Target: thiosulfate sulfurtransferase GlpE, from unclassified Bacteroidota.

Target sequence: MIKHLVSVLLILLTIHSASMSQESVPVAKNVNAAEFAKLIASKAGIILDVRTAPEVKKGAIANSVNIDFFADDFAAQISKLDKNKPVYVYCASGGRSGEAMEMMSKLGFKTIYNLEGGYSAWLKMHPAK

Starting nanobody (VHH), numbered sequentially along the chain: QVQLQESGGGLVQAGGSLRLSCAVSGITLEILFMYWYRQAPGKQRELVAIISIDGIAKYADSAKGRFTISRDNTKNTVYLQMDNLKPEDTAVYYCNAENDLGGYWGQGTQVTVSS

Co-folded model of the target and the binder:
Amino acid sequence: MIKHLVSVLLILLTIHSASMSQESVPVAKNVNAAEFAKLIASKAGIILDVRTAPEVKKGAIANSVNIDFFADDFAAQISKLDKNKPVYVYCASGGRSGEAMEMMSKLGFKTIYNLEGGYSAWLKMHPAK
Amino acid sequence: QVQLQESGGGLVQAGGSLRLSCAVSGITLEILFMYWYRQAPGKQRELVAIISIDGIAKYADSAKGRFTISRDNTKNTVYLQMDNLKPEDTAVYYCNAENDLGGYWGQGTQVTVSS
């Protein structure tokens, strides 16, 4: 009787310990411009613009950091970023930044949000003045 | 209106070659970043190749050394030359374009590689 109670308790403890011993779940997902604006307002991470320098000169999201997706050392530059902080990545319409998000996920970044529709969608919400 | 039309797909023996074309109308190719994606049945769509406005190409690992993306601005057309084809390359191939104004997709062309 006591032996079976101890065995059941040990099984429950091991199952419970395994369930409680969880790692953070990585996030890599597309978000629309309204969601993106709310996320970056927290200032918890980095706003990453993966467009070319000429594209950035025409306008960019405030406080963004530019690393050109086509730079020869793009992966090396990305690897210097803090992988434990959120990355809010965008390009012109979401293509390049979607591929950058997949690379960052494989590099071990914990939280990545891609701006769906890119800077084009951002401008529709925030017209340039 | 902007349209992307893929062509050049078909059935080919393993080890063979195909050239896909993506004809662009309604917008000049000169302001577009151009992509090839593919999707096999029951799988997620995956990148194959990208070519920048300036002609700089990037490739997925599965395509490196076998596939070549190129652009011909005079014909407003992007190509994907696929060499040494494998059964694993069997998929619908889509061209995709982006610029400051938005993104655009073609309807796709089937590539089937027999063993």

All structures and outcomes described here were computed, and none was measured.

The first variant was Y35->W/S52->F. In the starting binder, Y35 of CDR1 lay against target G95 and hydrogen-bonded to the backbone of target R96, while S52 of CDR2 touched target F70. The predicted affinity showed a large decline from the starting design, which remained the incumbent. The variant could not be placed on the target with confidence. Both mutations added bulk where the chains already met, so crowding was a plausible cause, although neither could be blamed individually.

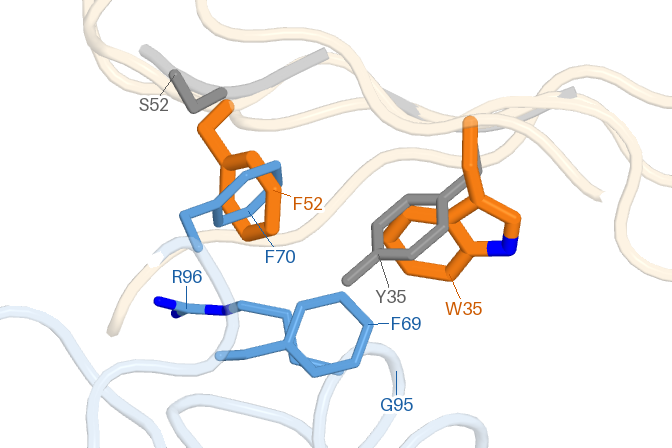
Y35->W/S52->F laid onto the earlier design's pose near target F69, F70, G95 and R96, with old side chains in gray, new ones in orange and target residues in blue. Each close-up shows one of several predicted models, with close polar atoms joined by dashes; the text follows the consensus of the predictions, so the two can differ.

D100->R/L101->P altered CDR3. Binder D100 formed a salt bridge with target K58, sat near the like-charged target E55 and made a backbone hydrogen bond to target S120, which binder L101 only grazed. The predicted consequence was weakened binding, and the pair was discarded. No reliable binding mode emerged. Arginine would have put a positive charge opposite target K58, and proline could have distorted the backbone beside the bond to S120; either might explain the decline.

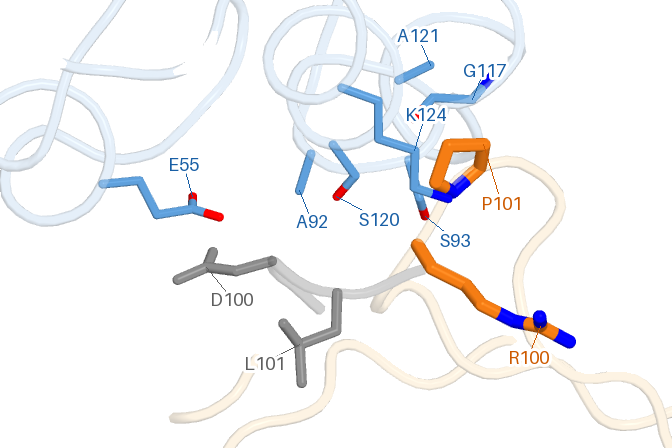
D100->R/L101->P laid onto the earlier design's pose, with target residues including E55, S93 and S120.

I56->L/K58->W changed CDR2. Binder I56 rested on target F70, and binder K58 lay against target F69 and F70 and hydrogen-bonded to the F69 backbone. When assessed, the variant was predicted to perform like the incumbent, which was retained. L56 kept the contact with F70. W58 lost the hydrogen bond but packed against both phenylalanines and reached target E99, so the broader surface of the indole may have roughly offset the lost polar interaction.

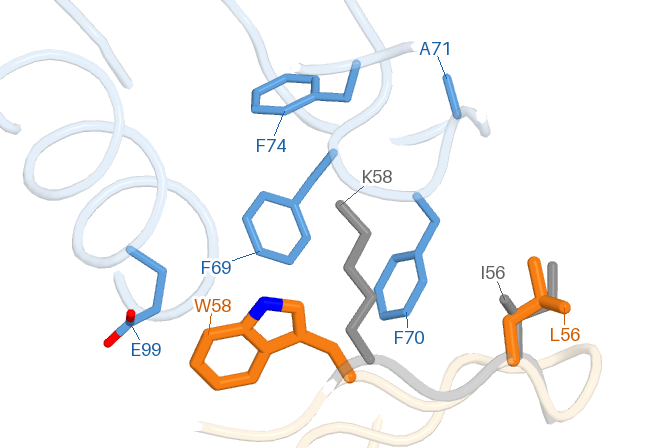
I56->L/K58->W with target residues including F69, F70 and E99.

N99->D replaced a CDR3 residue that made only glancing contact with target A92, S93 and S120. This variant was expected to bind about as well as the incumbent and was not carried forward. D99 merely brushed A92. The side chain apparently contributed too little to the interface for the added charge to matter.

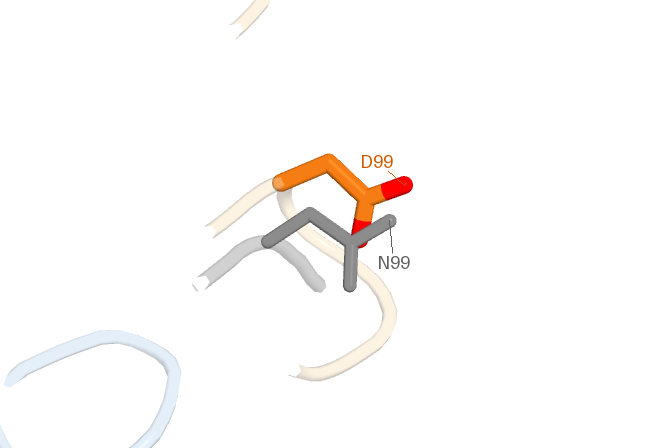
N99->D, with no target residue close enough to be drawn.

F33->D/Y35->N replaced two aromatic residues in CDR1. Binder F33 packed against target F70 and R96, and binder Y35 contacted target G95 and the R96 backbone. Predicted affinity fell far below that of the incumbent, and the variant was dropped. Its position on the target was uncertain. Although aspartate could in principle pair with R96, two short polar side chains probably could not replace the packing surface of the rings.

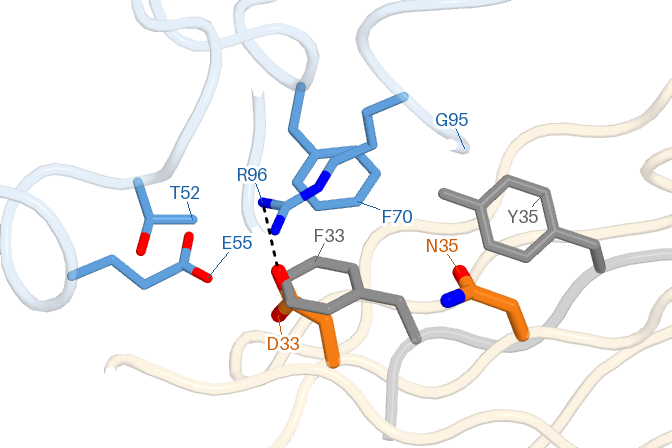
F33->D/Y35->N with target T52, E55, F70, G95 and R96.

I56->L was next made alone, at the binder position resting on target F70. Binding was predicted to be preserved, and the incumbent stayed in place. Leucine touched F70 as isoleucine had, suggesting that this contact was insensitive to the branching of the side chain.

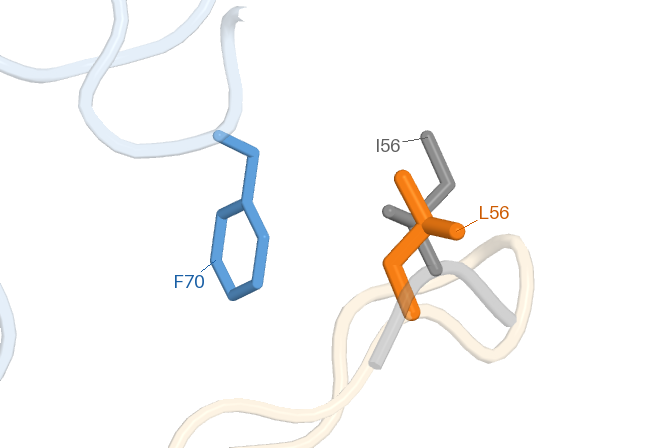
I56->L beside target F70.

L32->Q/K58->W combined mutations in CDR1 and CDR2. Binder L32 had no persistent contact with the target, whereas binder K58 touched target F69 and F70 and bonded to the F69 backbone. The variant was predicted to outperform the incumbent and replaced it, carrying both mutations forward. Q32 also made no persistent contact, and W58 again spanned target F69, F70 and E99.

Other contacts shifted. Binder Y35 now hydrogen-bonded to target R96 in place of its earlier bond to that residue's backbone, and binder S52 lost its contact with F70. Binder E98 gained packing against target A92 but came near the like-charged target E55. Because W58 had brought no net gain alongside L56, the improvement could not be assigned to tryptophan alone. An indirect effect of Q32 on CDR1 was possible, but the contacts did not establish one.

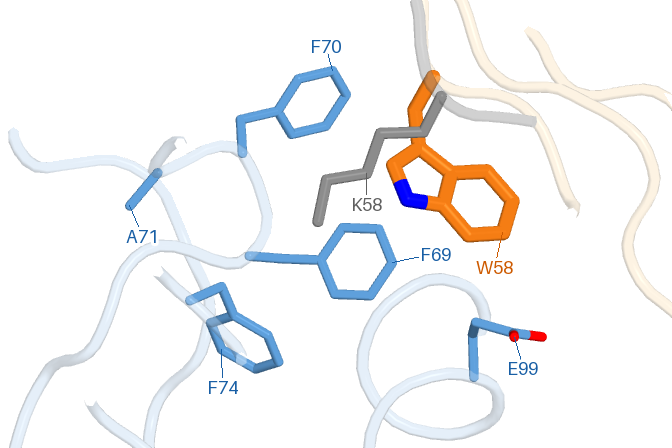
K58->W with target residues including F69, F70 and E99.

I50->V shortened a CDR2 side chain that packed against both target F69 and F70. The variant was predicted to bind less avidly than the incumbent and was set aside. V50 reached only F70. In this background, removing a methyl group probably loosened the packing against the aromatic pair.

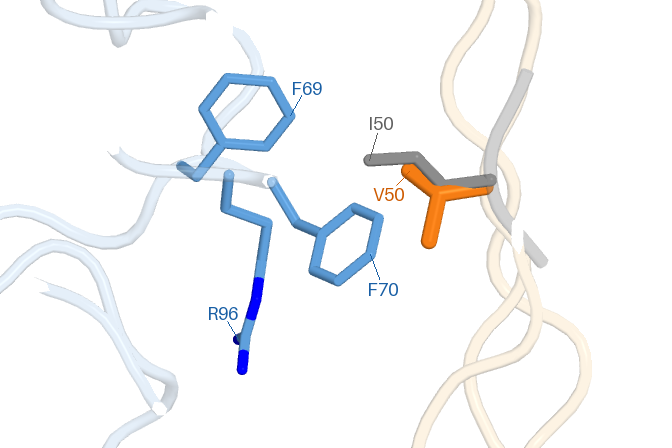
I50->V with target F69, F70 and R96.

In Y35->F/I50->V, the same shortening opposite target F69 and F70 was combined with removal of the hydroxyl from binder Y35, which packed against target G95 and R96 and hydrogen-bonded to R96. Predicted affinity declined from the incumbent, and neither mutation was kept. F35 made only marginal contact with R96, V50 again missed F69, and binder G102 lost a backbone hydrogen bond to target S120. The hydroxyl may have helped seat the ring, but V50 had been unfavorable alone, so any separate cost of F35 was unresolved.

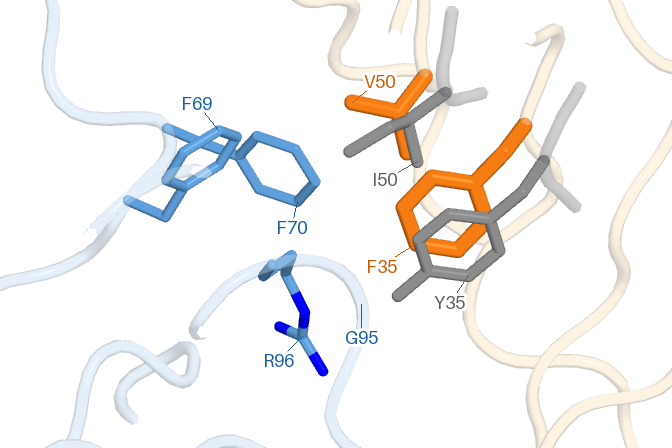
Y35->F/I50->V with target F69, F70, G95 and R96.

F33->M replaced a CDR1 ring that, in the incumbent, touched target E55, F70 and R96. The predicted consequence was strengthened binding, and this variant became the incumbent. M33 retained the contacts with F70 and R96 and no longer touched E55. A flexible hydrophobic chain may have fitted between the target's phenyl ring and arginine more comfortably, without pressing a nonpolar ring against a carboxylate.

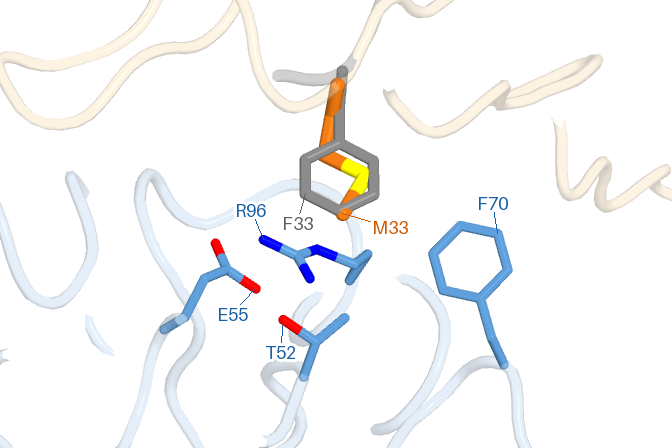
F33->M with target T52, E55, F70 and R96.

S52->I enlarged a small CDR2 residue that again lay against target F70 in the incumbent. On assessment, the variant was predicted to underperform the incumbent by a wide margin, and serine was retained. No dependable model of the complex was obtained. There was probably too little room beside F70 for a larger, branched side chain, consistent with the earlier variant containing F52, although loss of the serine hydroxyl could also have mattered.

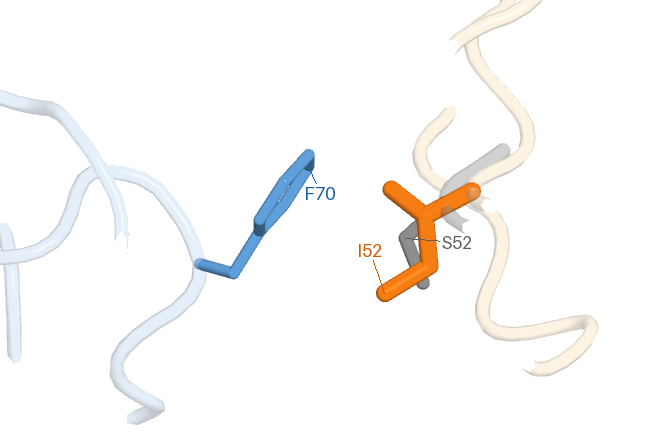
S52->I beside target F70.

D100->S removed the CDR3 carboxylate that paired with target K58, at a position whose backbone bonded to target S120. The variant was expected to bind far less avidly than the incumbent and was discarded. It had no well-defined placement on the target. Serine could in principle make the same backbone bond but not the salt bridge, which pointed to the negative charge as the important feature. The earlier decline with R100 fitted this reading.

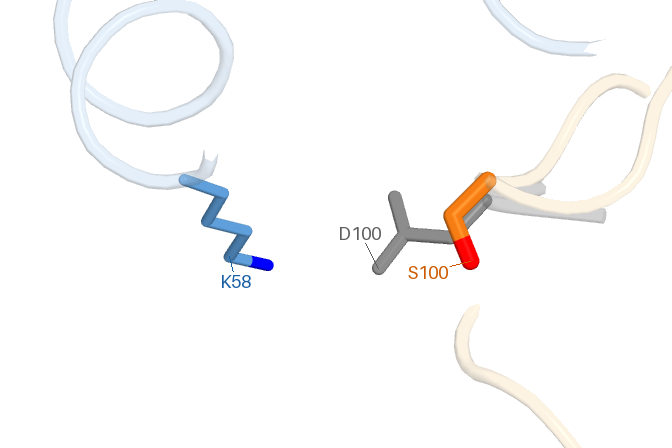
D100->S with target K58.

I56->L was revisited in the binder now carrying Q32, M33 and W58, where I56 still lay on target F70. Predicted affinity showed no departure from the incumbent, so isoleucine remained. L56 preserved the contact, and the two isomers again appeared interchangeable.

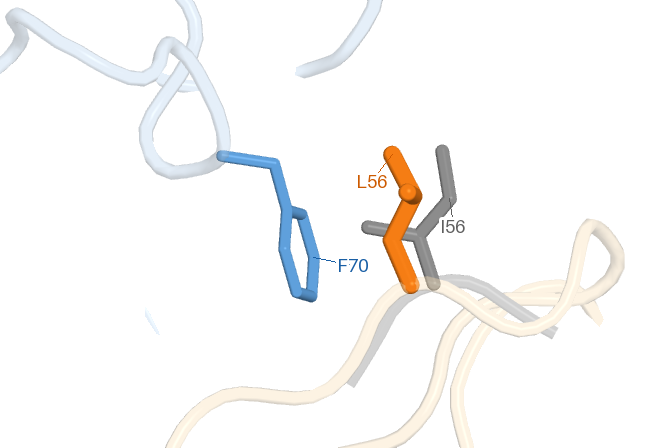
I56->L in the updated binder, beside target F70.

Y35->H/S52->D changed the binder tyrosine lying against target G95 and R96 and the binder serine adjoining target F70. Binding was predicted to be greatly weakened, and the incumbent stood. The complex could not be modelled with confidence. Histidine may have been too short to fill the tyrosine's place, and aspartate would have brought a charge against a nonpolar ring in an apparently tight space. Their contributions could not be separated.

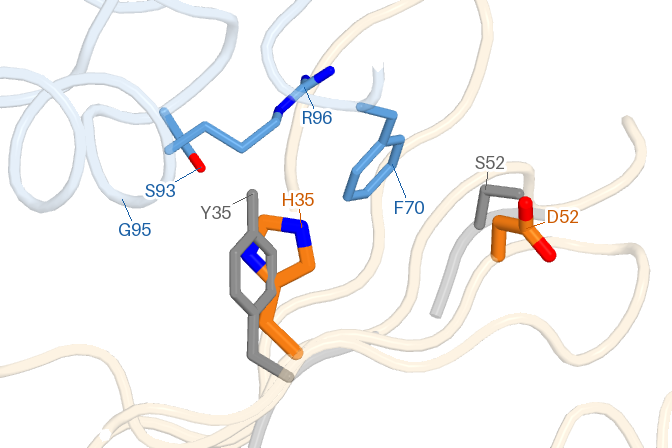
Y35->H/S52->D with target F70, S93, G95 and R96.

M33->S/W58->M reduced two binder side chains: M33 contacted target F70 and R96, and W58 covered target F69, F70 and E99. The variant was predicted to underperform the incumbent severely and was not retained. No convincing bound arrangement was found. Both mutations withdrew nonpolar surface from around F70, a likely reason for the decline, though their individual costs were unknown.

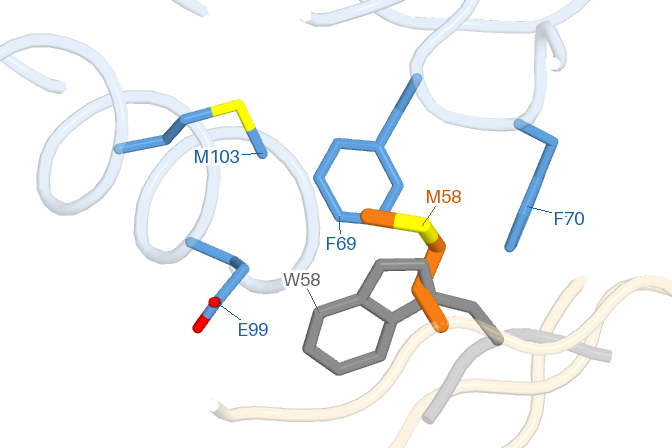
W58->M with target F69, F70, E99 and M103.

I50->V/I56->K altered two CDR2 isoleucines, with binder I50 touching target F69 and F70 and binder I56 touching F70. The variant was predicted to bind more avidly than the incumbent, and both mutations were adopted. V50 again contacted only F70, while K56 also packed against that ring, presumably through the aliphatic part of its side chain. These contacts did not explain the gain. Since V50 had been unfavorable earlier, K56 may have compensated for it, but lysine was not tested alone and the background had meanwhile acquired M33.

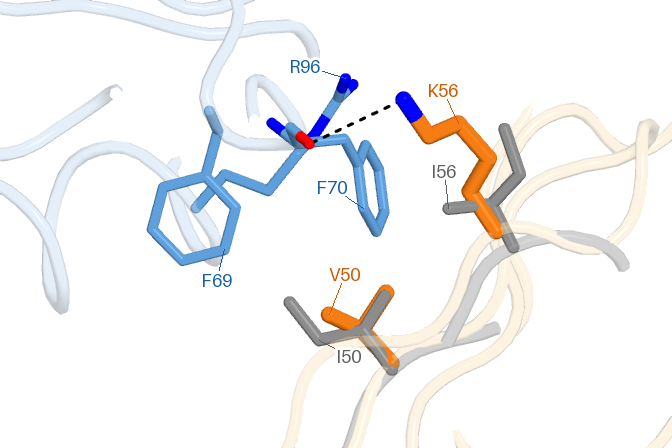
I50->V/I56->K with target F69, F70 and R96.

Q32->P replaced a CDR1 residue that now lightly touched target E55 and K58. Predicted affinity declined from the incumbent, and glutamine was kept. P32 made no persistent contact with the target. The lost contacts were slight, so proline's restriction of the backbone next to binder M33 may have mattered more.

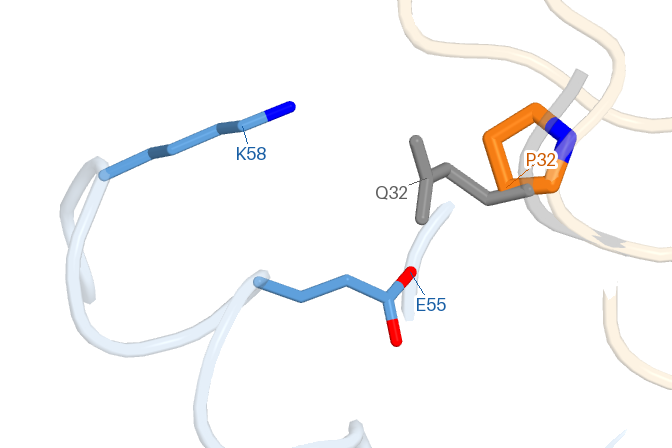
Q32->P with target E55 and K58.

The best design overall carried L32->Q/F33->M/I50->V/I56->K/K58->W. It was predicted to bind far better than the starting nanobody, and its interface was modelled with confidence.

Final sequence: QVQLQESGGGLVQAGGSLRLSCAVSGITLEIQMMYWYRQAPGKQRELVAVISIDGKAWYADSAKGRFTISRDNTKNTVYLQMDNLKPEDTAVYYCNAENDLGGYWGQGTQVTVSS

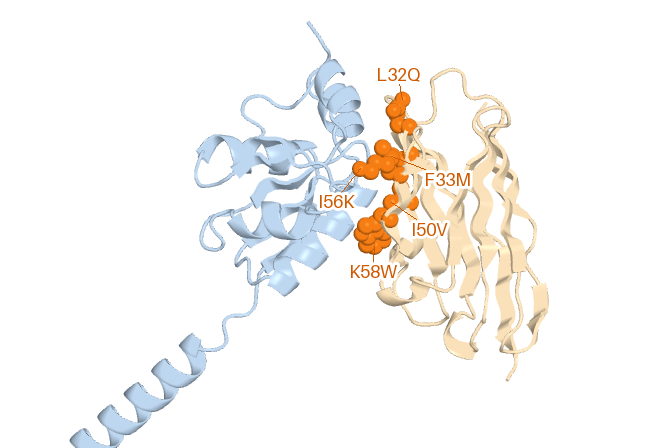
The whole final complex, with the target in pale blue, the binder in pale orange and side chains that differ from the start as orange spheres.

Taken together, the predictions favored close packing around the target loop bearing F69 and F70. Binder M33, V50, S52, K56 and W58 all met F70, and W58 extended across F69 to target E99 and M103, with framework L47 also touching E99. Position 33 favored a flexible hydrophobic side chain, and position 52 a small, uncharged one. Tryptophan at 58 and lysine at 56 were each adopted only as part of a pair, and valine at 50 was favorable only in the variant containing K56.

The neighboring polar surface favored tyrosine at binder position 35, against target G95 and R96, and an acidic side chain at 100, opposite target K58. Binder E98, which was never varied, formed a salt bridge with target R96 and hydrogen bonds to target S93, while binder D100 and G102 made backbone hydrogen bonds to target S120. The predictions disfavored enlarging position 52, removing the charge at 100 and placing proline at 32. They also disfavored every paired variant that replaced Y35 or put a short polar residue at 33.